User: Which surface of the ImmA/IrrE family metallo-endopeptidase from Corynebacterium does this nanobody cover?

Target: MNLTHHDGGRKGYWHPASRTISTRRGLTIAEYKSTLTHEIAHAFHGDHYCHGHYKQRQERRADKWAANLLLSPRDVEEALIFNPYPAVAAYDLEVTQHLLETWLRTNHEKITTQPH

Starting nanobody: QVQLVESGGGLVQAGGSLRLSCAASGFTVSSYNNHWYRQAPGKEREWVAAINKDGDDTHYADSVKGRFTISRDNAKNTVYLQMNSLKPEDTAVYYCNVRRFLLGYGFEDYWGQGTQVTVSA

A model of the two together, with the target as the first chain:
């Protein structure tokens, strides 16, 4: 698996044929951790190019896998008790708001604190 | 020794302005996410504003959005809260917080002692 960087475009790419992950330069720490882990999910699952429903399933699986790797119920609950707004809790957890919201959609029963 | 000291609180009439300062010693504020909280008597502590450690993103509670501005001066190791168009419901003790996530251990927090803001009708 090869790691590289690029300018512009999407935050991250997975290239199945060359087994290469590329991340955009200039990402914040939260963006880089979330993006890199999402692309690693594609590498781990052996995802290939596809379209439509199959692509959406690959992306949902990659997001869920990355979210569960980077976030725990204890840390998410502590972040939300401290601040219930997902944008701020995500800062504090060093992930993107998108990744935190992905975690919440699939793990809400593991915590008692409600996000705003 | 690690310390956060808030200052700039006081009594002000509704519609007035105050600037709160939070001076840090013993650590660098830009290594942490910075928050302001407030607590009115008999109420739970309420988040007010945040600035991330990179300094490029800020967020505000809906109740203060458009009236309050969080900022940071790294050279003075100080976080500020500019409060404009103050209302009686802004009356509270205001607390400065710094927070970071430590992989494997969870969160590390430091809090100041608070500064009283009183807004008269």
């Amino acid at each position: 698996m090869n790691l590289t960087h690029h300018d512009g475009g999407r935050k991250g790419y997975w290239h199945p044929a060359s087994r290469t992950i590329s991340t955009r330069r200039g990402l914040t720490i939260a963006e880089y951790k979330s993006t890199l882990t999402h692309e690693i999910a594609h590498a781990f699952h052996g995802d290939h190019y596809c379209h439509g429903h199959y692509k959406q399933r690959q992306e949902r699986r990659a997001d869920k896998w990355a979210a569960n790797l980077l976030l725990s119920p204890r840390d998410v609950e502590e972040a939300l008790i401290f601040n219930p707004y997902p944008a701020v809790a995500a800062y504090d957890l060093e992930v993107t708001q998108h990744l935190l919201e992905t975690w919440l959609r699939t793990n809400h029963e593991k915590i008692t604190t409600q996000p705003h | 020794q690690v310390q956060l000291v808030e200052s700039g609180g006081g009594l002000v009439q509704a519609g007035g302005s105050l600037r709160l300062s939070c001076a840090a010693s013993g650590f660098t504020v830009s290594s942490y996410n910075n928050h302001w909280y407030r607590q009115a008597p008999g109420k739970e502590r309420e988040w007010v504003a945040a600035i991330n450690k990179d300094g490029d993103d800020t967020h505000y509670a809906d109740s203060v959005k458009g009236r309050f501005t969080i900022s940071r001066d790294n050279a003075k190791n100080t976080v500020y809260l500019q409060m404009n168009s103050l209302k009686p419901e802004d009356t509270a003790v205001y607390y400065c917080n710094v927070r970071r996530f430590l992989l494997g251990y969870g969160f590390e927090d430091y809090w100041g002692q608070g500064t009283q803001v009183t807004v008269s009708a």

Advisor: A largely helical patch, where the target's Phe82, Val88, Tyr91 and Leu93 lie among acidic Asp75, Glu78, Asp92 and Glu94. The binder's CDR2 meets Tyr91, its CDR3 spans Asp75 to Leu93, and its Asn33, His35 and Arg99 converge on the target's Asp92. Numbering is sequential along each chain, with no antibody scheme. Every structure here is computed, and each verdict on binding comes from a prediction about the interface, not a measurement.

User: What does the swap p.Asn52Tyr do in CDR2?

Advisor: The modelled interface improves, making this the running best. Both side chains rest against the target's Tyr91, but a ring offers a broader surface. Nearby, binder Asp54 now reaches the target's Thr28 and hydrogen-bonds to the Ile29 backbone, while binder Asp57 gains a hydrogen bond to Tyr91. Tyrosine probably helps seat the whole loop.

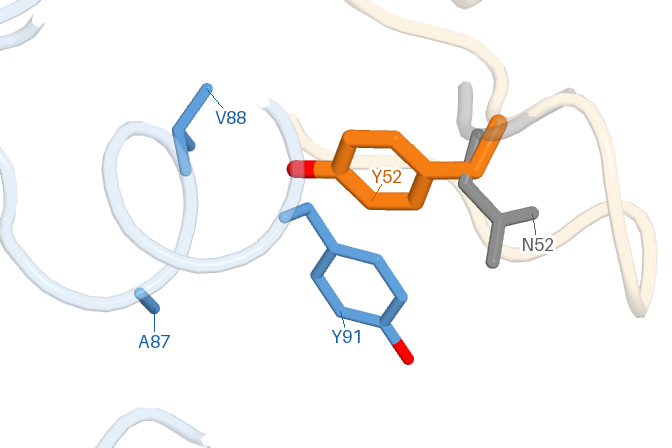
The swap p.Asn52Tyr beside target Ala87, Val88 and Tyr91, with the old side chain gray, the new one orange and target residues blue. In every panel, a dashed line is a polar contact in that particular model; some don't hold up in repeat predictions, and the text doesn't count them.

User: And p.Gly106Ala in CDR3?

Advisor: It underperforms the running best in silico. Glycine grazes the target's Asp75, whereas alanine makes no lasting contact. The binder's His35 and Asn97 pick up the target's Phe82, but its Phe107 loses that ring, and its Arg99 trades a salt bridge with target Asp92 for one with Glu78. Even a methyl group seems to disturb the loop.

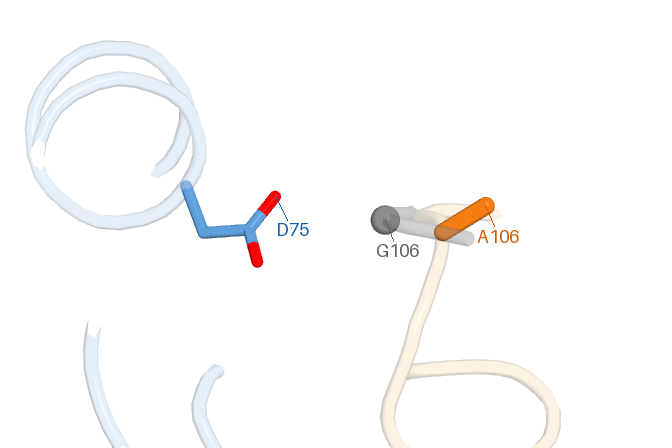
The swap p.Gly106Ala near target Asp75.

User: What about p.Gly106Ser?

Advisor: The modelled interface deteriorates here too. Serine brushes the target's Arg74 and Glu78 instead of Asp75. That small shift hardly explains the result, but the loop may need glycine's backbone freedom or its lack of bulk.

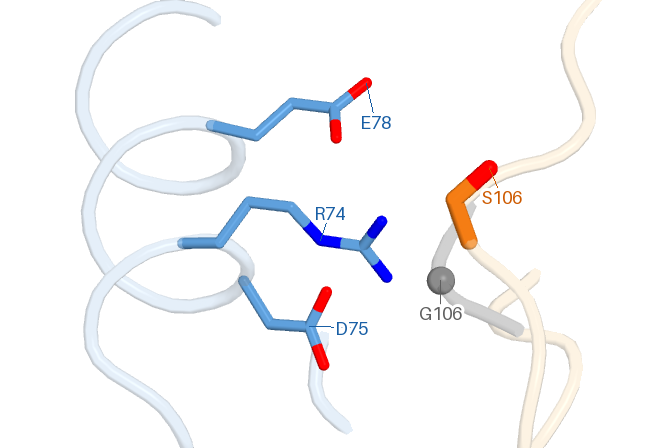
The swap p.Gly106Ser with target Arg74, Asp75 and Glu78.

User: How does p.Asn33Ala + p.Asp54Glu fare?

Advisor: The pair underperforms in silico and is dropped. In CDR1, alanine cannot make asparagine's hydrogen bonds to the target's Asp92 and Tyr91 backbone. In CDR2, glutamate keeps the bond to the target's Ile29 backbone but leans on Ile29 in place of Thr28. Binder Phe107 also leaves the target's Phe82. The missing hydrogen bonds are a plausible cause, though neither swap is tested alone.

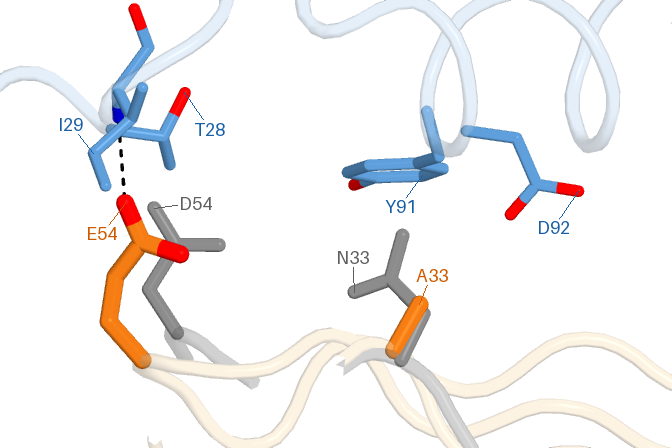
The swaps p.Asn33Ala + p.Asp54Glu with target Thr28, Ile29, Tyr91 and Asp92.

User: What happens with p.Phe101Leu + p.Asp109Val, both in CDR3?

Advisor: This design outperforms the running best in silico and replaces it. Leucine keeps phenylalanine's contacts with the target's Asp75 and Leu93, giving up Glu94. Valine settles against the target's Phe82, which aspartate only skimmed. A nonpolar group should suit that ring better than a charge near an already acidic surface, but the credit belongs to the pair.

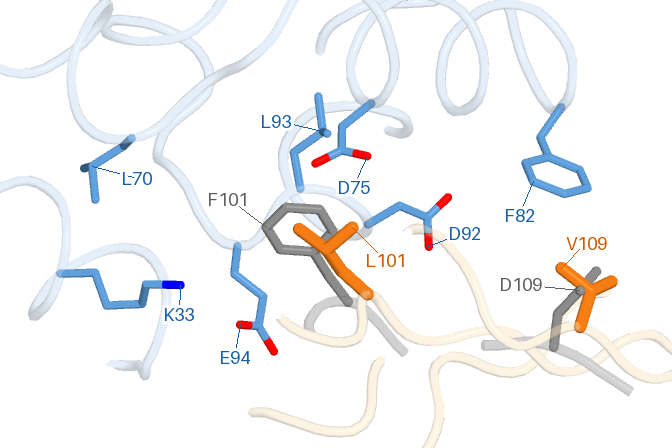
The swaps p.Phe101Leu + p.Asp109Val with target Asp75, Phe82, Leu93 and Glu94.

User: Suppose the next round tries p.Phe107Met + p.Val109Leu.

Advisor: The modelled interface deteriorates sharply. Binder Phe107 lies across the target's Glu78, Ala79, Phe82, Asp92 and Leu93, and methionine retains only Asp92. Leucine still meets the target's Phe82, as valine does. That points toward the loss of the broad, rigid ring, although the swaps come together.

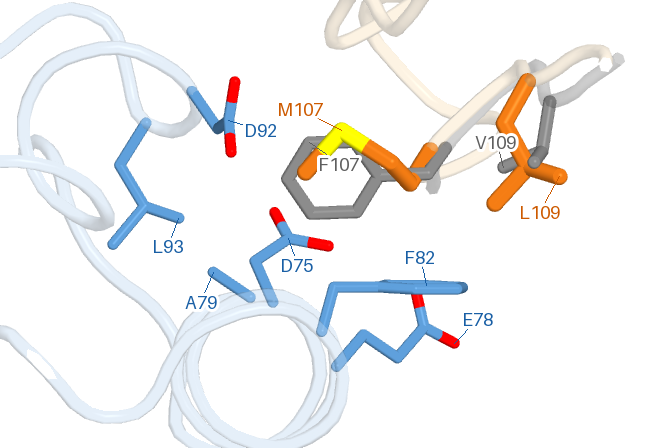
The swaps p.Phe107Met + p.Val109Leu with target Glu78, Ala79, Phe82, Asp92 and Leu93.

User: And p.Phe107Ser by itself?

Advisor: It underperforms in silico by a wide margin. Small, polar serine only brushes the target's Glu78, abandoning the rest of the surface that phenylalanine covers. This round isolates position 107 and suggests that its ring is a main anchor.

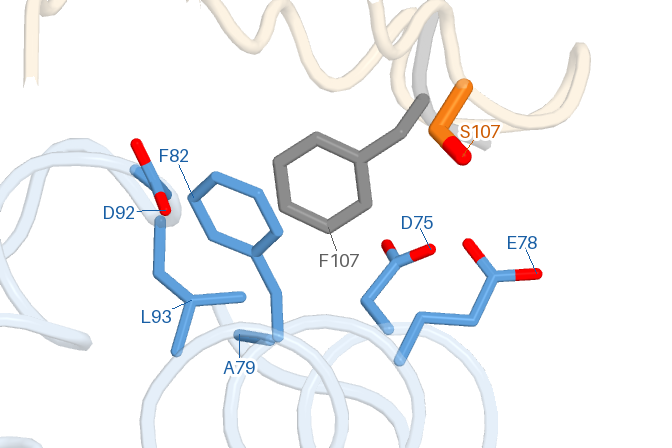
The swap p.Phe107Ser with target Glu78, Ala79, Phe82, Asp92 and Leu93.

User: What comes of p.Asp54Tyr + p.Tyr105Phe?

Advisor: The modelled interface holds about level, so the running best stays. Tyr54 touches the target's Ile29 but loses the backbone hydrogen bond and Thr28. In CDR3, where Tyr105 only grazed the target's Arg74, the backbone of binder residues 104 to 107 now hydrogen-bonds to target Arg74, Asp75 and Glu78. Gains in one loop may offset losses in the other.

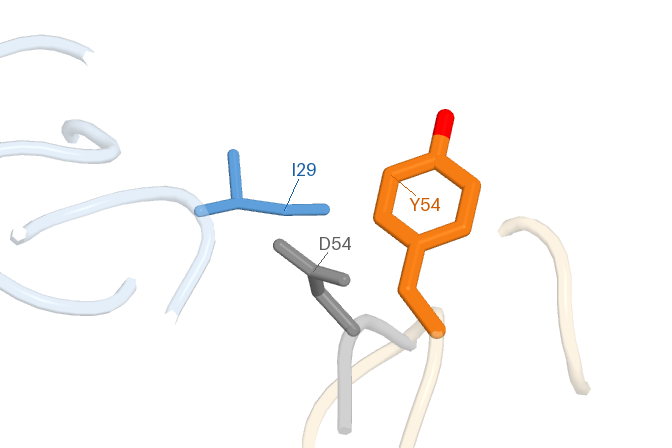
The swap p.Asp54Tyr beside target Ile29, with the old binder laid onto the new pose.

User: Does p.Leu103Ile matter?

Advisor: In silico it performs about the same and is not kept. Neither side chain at this CDR3 position stays in touch with the target, so moving the branch point presumably changes little.

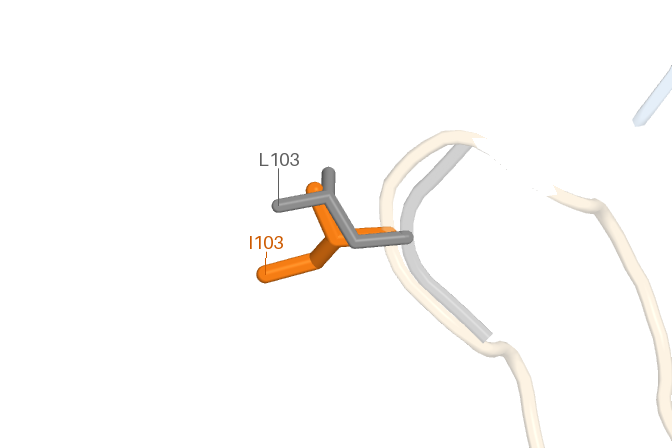
The swap p.Leu103Ile, with no target residue close enough to draw.

User: How about p.Gly106Ile?

Advisor: A steep deterioration of the modelled interface follows. Isoleucine lacks glycine's light touch on the target's Asp75. Binder Leu101 also slips from Asp75 toward Glu94, and binder Phe107 loses the target's Phe82, although framework Trp111 picks it up. Branching next to the backbone may be especially awkward where the loop prefers glycine.

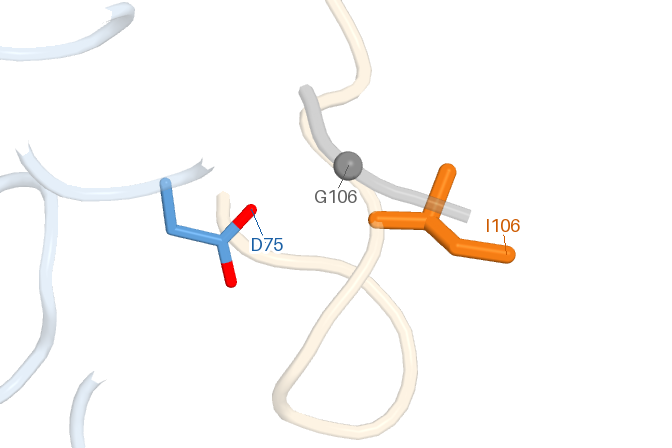
The swap p.Gly106Ile near target Asp75.

User: And p.Gly106Leu?

Advisor: Leucine underperforms in silico, though less severely than isoleucine. It finds no stable partner, and binder Leu101 again lets go of the target's Asp75. Small or large, each replacement tried loses to glycine, which fits a need for flexibility or tight clearance.

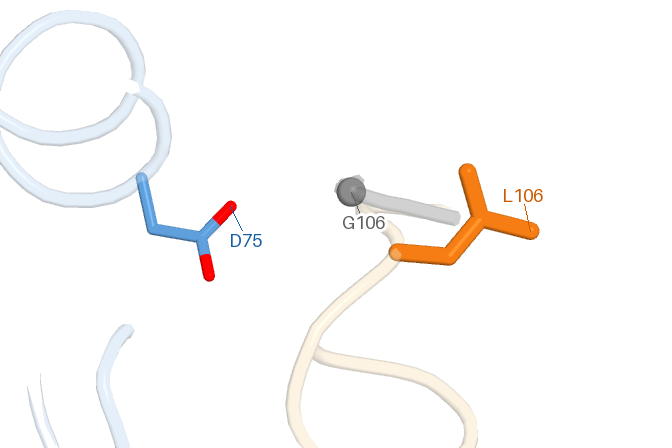
The swap p.Gly106Leu near target Asp75.

User: Where does p.Phe107Ile + p.Val109Met lead?

Advisor: The modelled interface deteriorates. Isoleucine keeps the target's Glu78 and Ala79 but misses Phe82, Asp92 and Leu93. Methionine preserves valine's contact with the target's Phe82, which the binder's Tyr37 and Trp111 also cover as its Arg99 withdraws. An aliphatic group seems to replace only part of the ring, though methionine's share in the result is unknown.

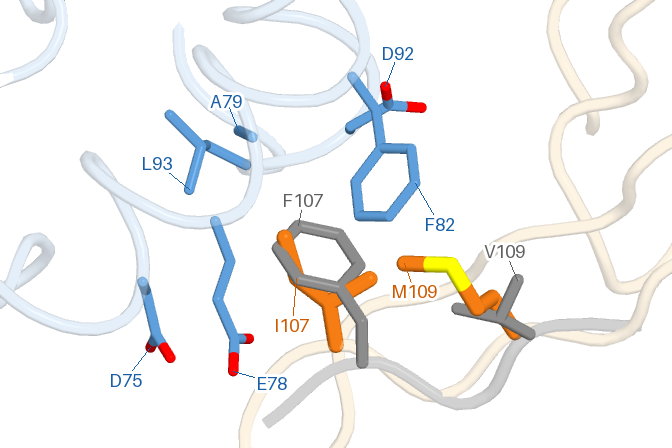
The swaps p.Phe107Ile + p.Val109Met with target Glu78, Ala79, Phe82, Asp92 and Leu93.

User: What is the effect of p.Tyr105Arg?

Advisor: The modelled interface is essentially unchanged, and tyrosine stays. Both residues merely skim the target's Arg74. This position is probably too peripheral for the added positive charge to count.

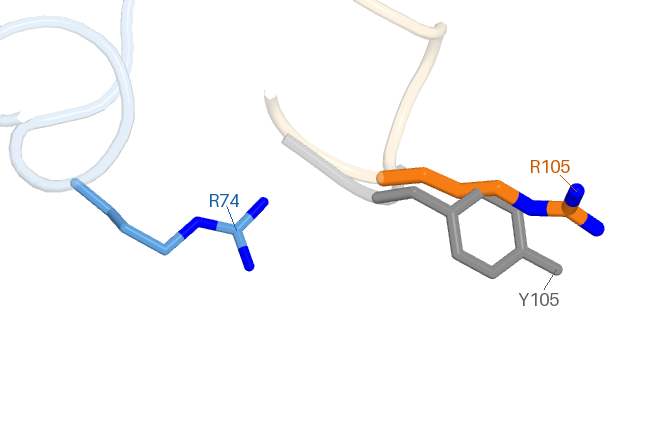
The swap p.Tyr105Arg near target Arg74.

User: What about p.Tyr52Arg + p.Arg99Phe?

Advisor: It underperforms drastically in silico. The predictions give no reliable placement for this binder, so its new contacts cannot be read. The swaps remove both the ring against the target's Tyr91 and the arginine that touches its Phe82 and forms a salt bridge with its Asp92. Either loss could be responsible.

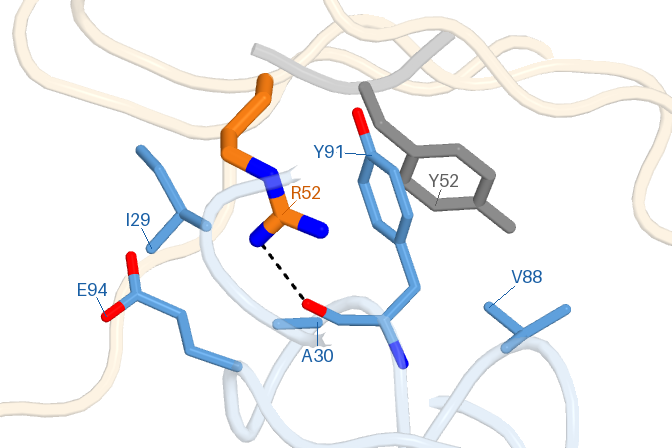
The swap p.Tyr52Arg with target Ile29, Ala30, Val88, Tyr91 and Glu94.

User: How does p.Gly55Asn + p.Leu101Ile compare?

Advisor: The modelled interface improves, and this becomes the running best. In CDR2, Asn55 lightly touches the target's Thr28, where glycine had no lasting contact. Ile101 keeps the target's Asp75 and Leu93 and adds Glu94. Isoleucine's shape may fit this edge better, but these modest changes don't reveal which swap is responsible.

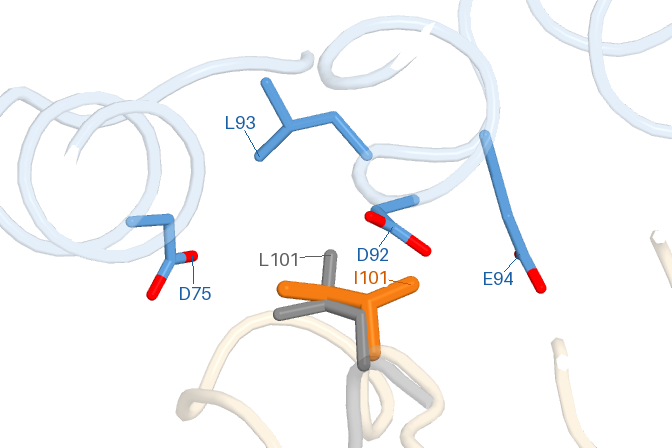
The swap p.Leu101Ile with target Asp75, Asp92, Leu93 and Glu94.

User: And p.Tyr52Arg + p.Asp54Tyr?

Advisor: Here the modelled interface deteriorates greatly. Arg52 still lies against the target's Tyr91, but binder Asp57 loses its hold on that residue, and binder His59 leaves the target's Ala87. Tyr54 again forfeits the target's Thr28 and the Ile29 hydrogen bond. Since Tyr54 was tolerated in another pairing and both Arg52 designs fare badly, suspicion falls on arginine, without proof.

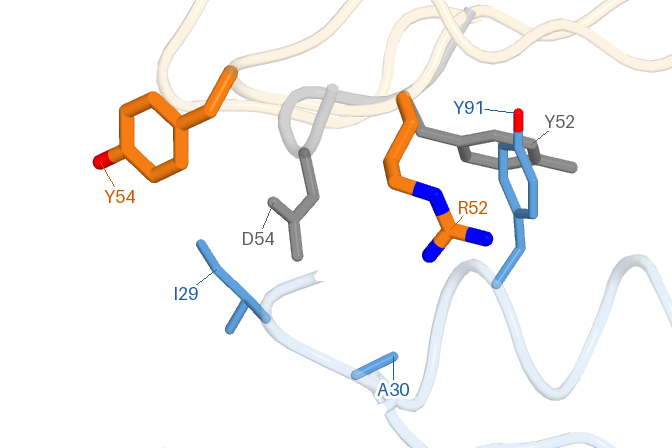
The swaps p.Tyr52Arg + p.Asp54Tyr with target Ile29, Ala30 and Tyr91, with the old binder laid onto the new pose.

User: Which design comes out best overall?

Advisor: The one carrying p.Asn52Tyr + p.Gly55Asn + p.Phe101Ile + p.Asp109Val relative to the start. It far outperforms the starting nanobody in silico, and its interface is predicted with confidence.

Final nanobody: QVQLVESGGGLVQAGGSLRLSCAASGFTVSSYNNHWYRQAPGKEREWVAAIYKDNDDTHYADSVKGRFTISRDNAKNTVYLQMNSLKPEDTAVYYCNVRRILLGYGFEVYWGQGTQVTVSA

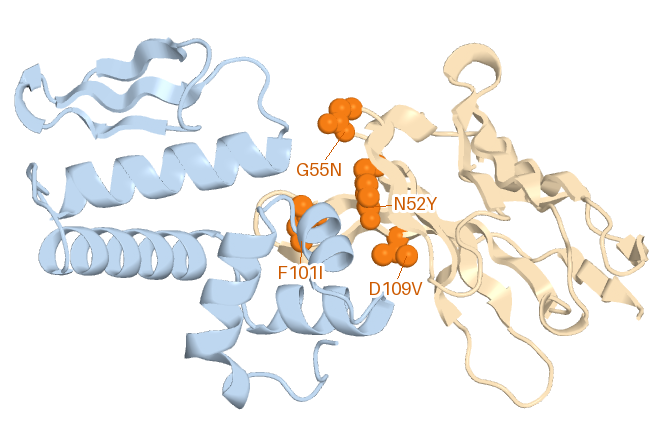
The whole final complex, with the target pale blue, the binder pale orange and side chains that differ from the start shown as orange spheres.

User: So what does this target want from a binder?

Advisor: The predictions favor aromatic residues at two binder positions: Tyr52 against the target's Tyr91, and Phe107 over its Glu78, Ala79, Asp92 and Leu93. They also favor branched nonpolar side chains at binder 101, beside the target's Leu93, and at 109, against its Phe82, though that evidence comes from paired swaps.

The target's Asp92 appears to want hydrogen-bond donors and a positive charge, supplied by the binder's Asn33, His35 and Arg99. Binder Lys53 pairs with the target's Glu94, and binder Asp54 and Asp57 hydrogen-bond to its Ile29 backbone and Tyr91, respectively. Binder positions 103 and 105 look tolerant of the swaps tried.

The predictions argue against replacing the binder's Gly106 or removing its ring at 107, and, less directly, against arginine at 52 or stripping away the polar partners of the target's Asp92.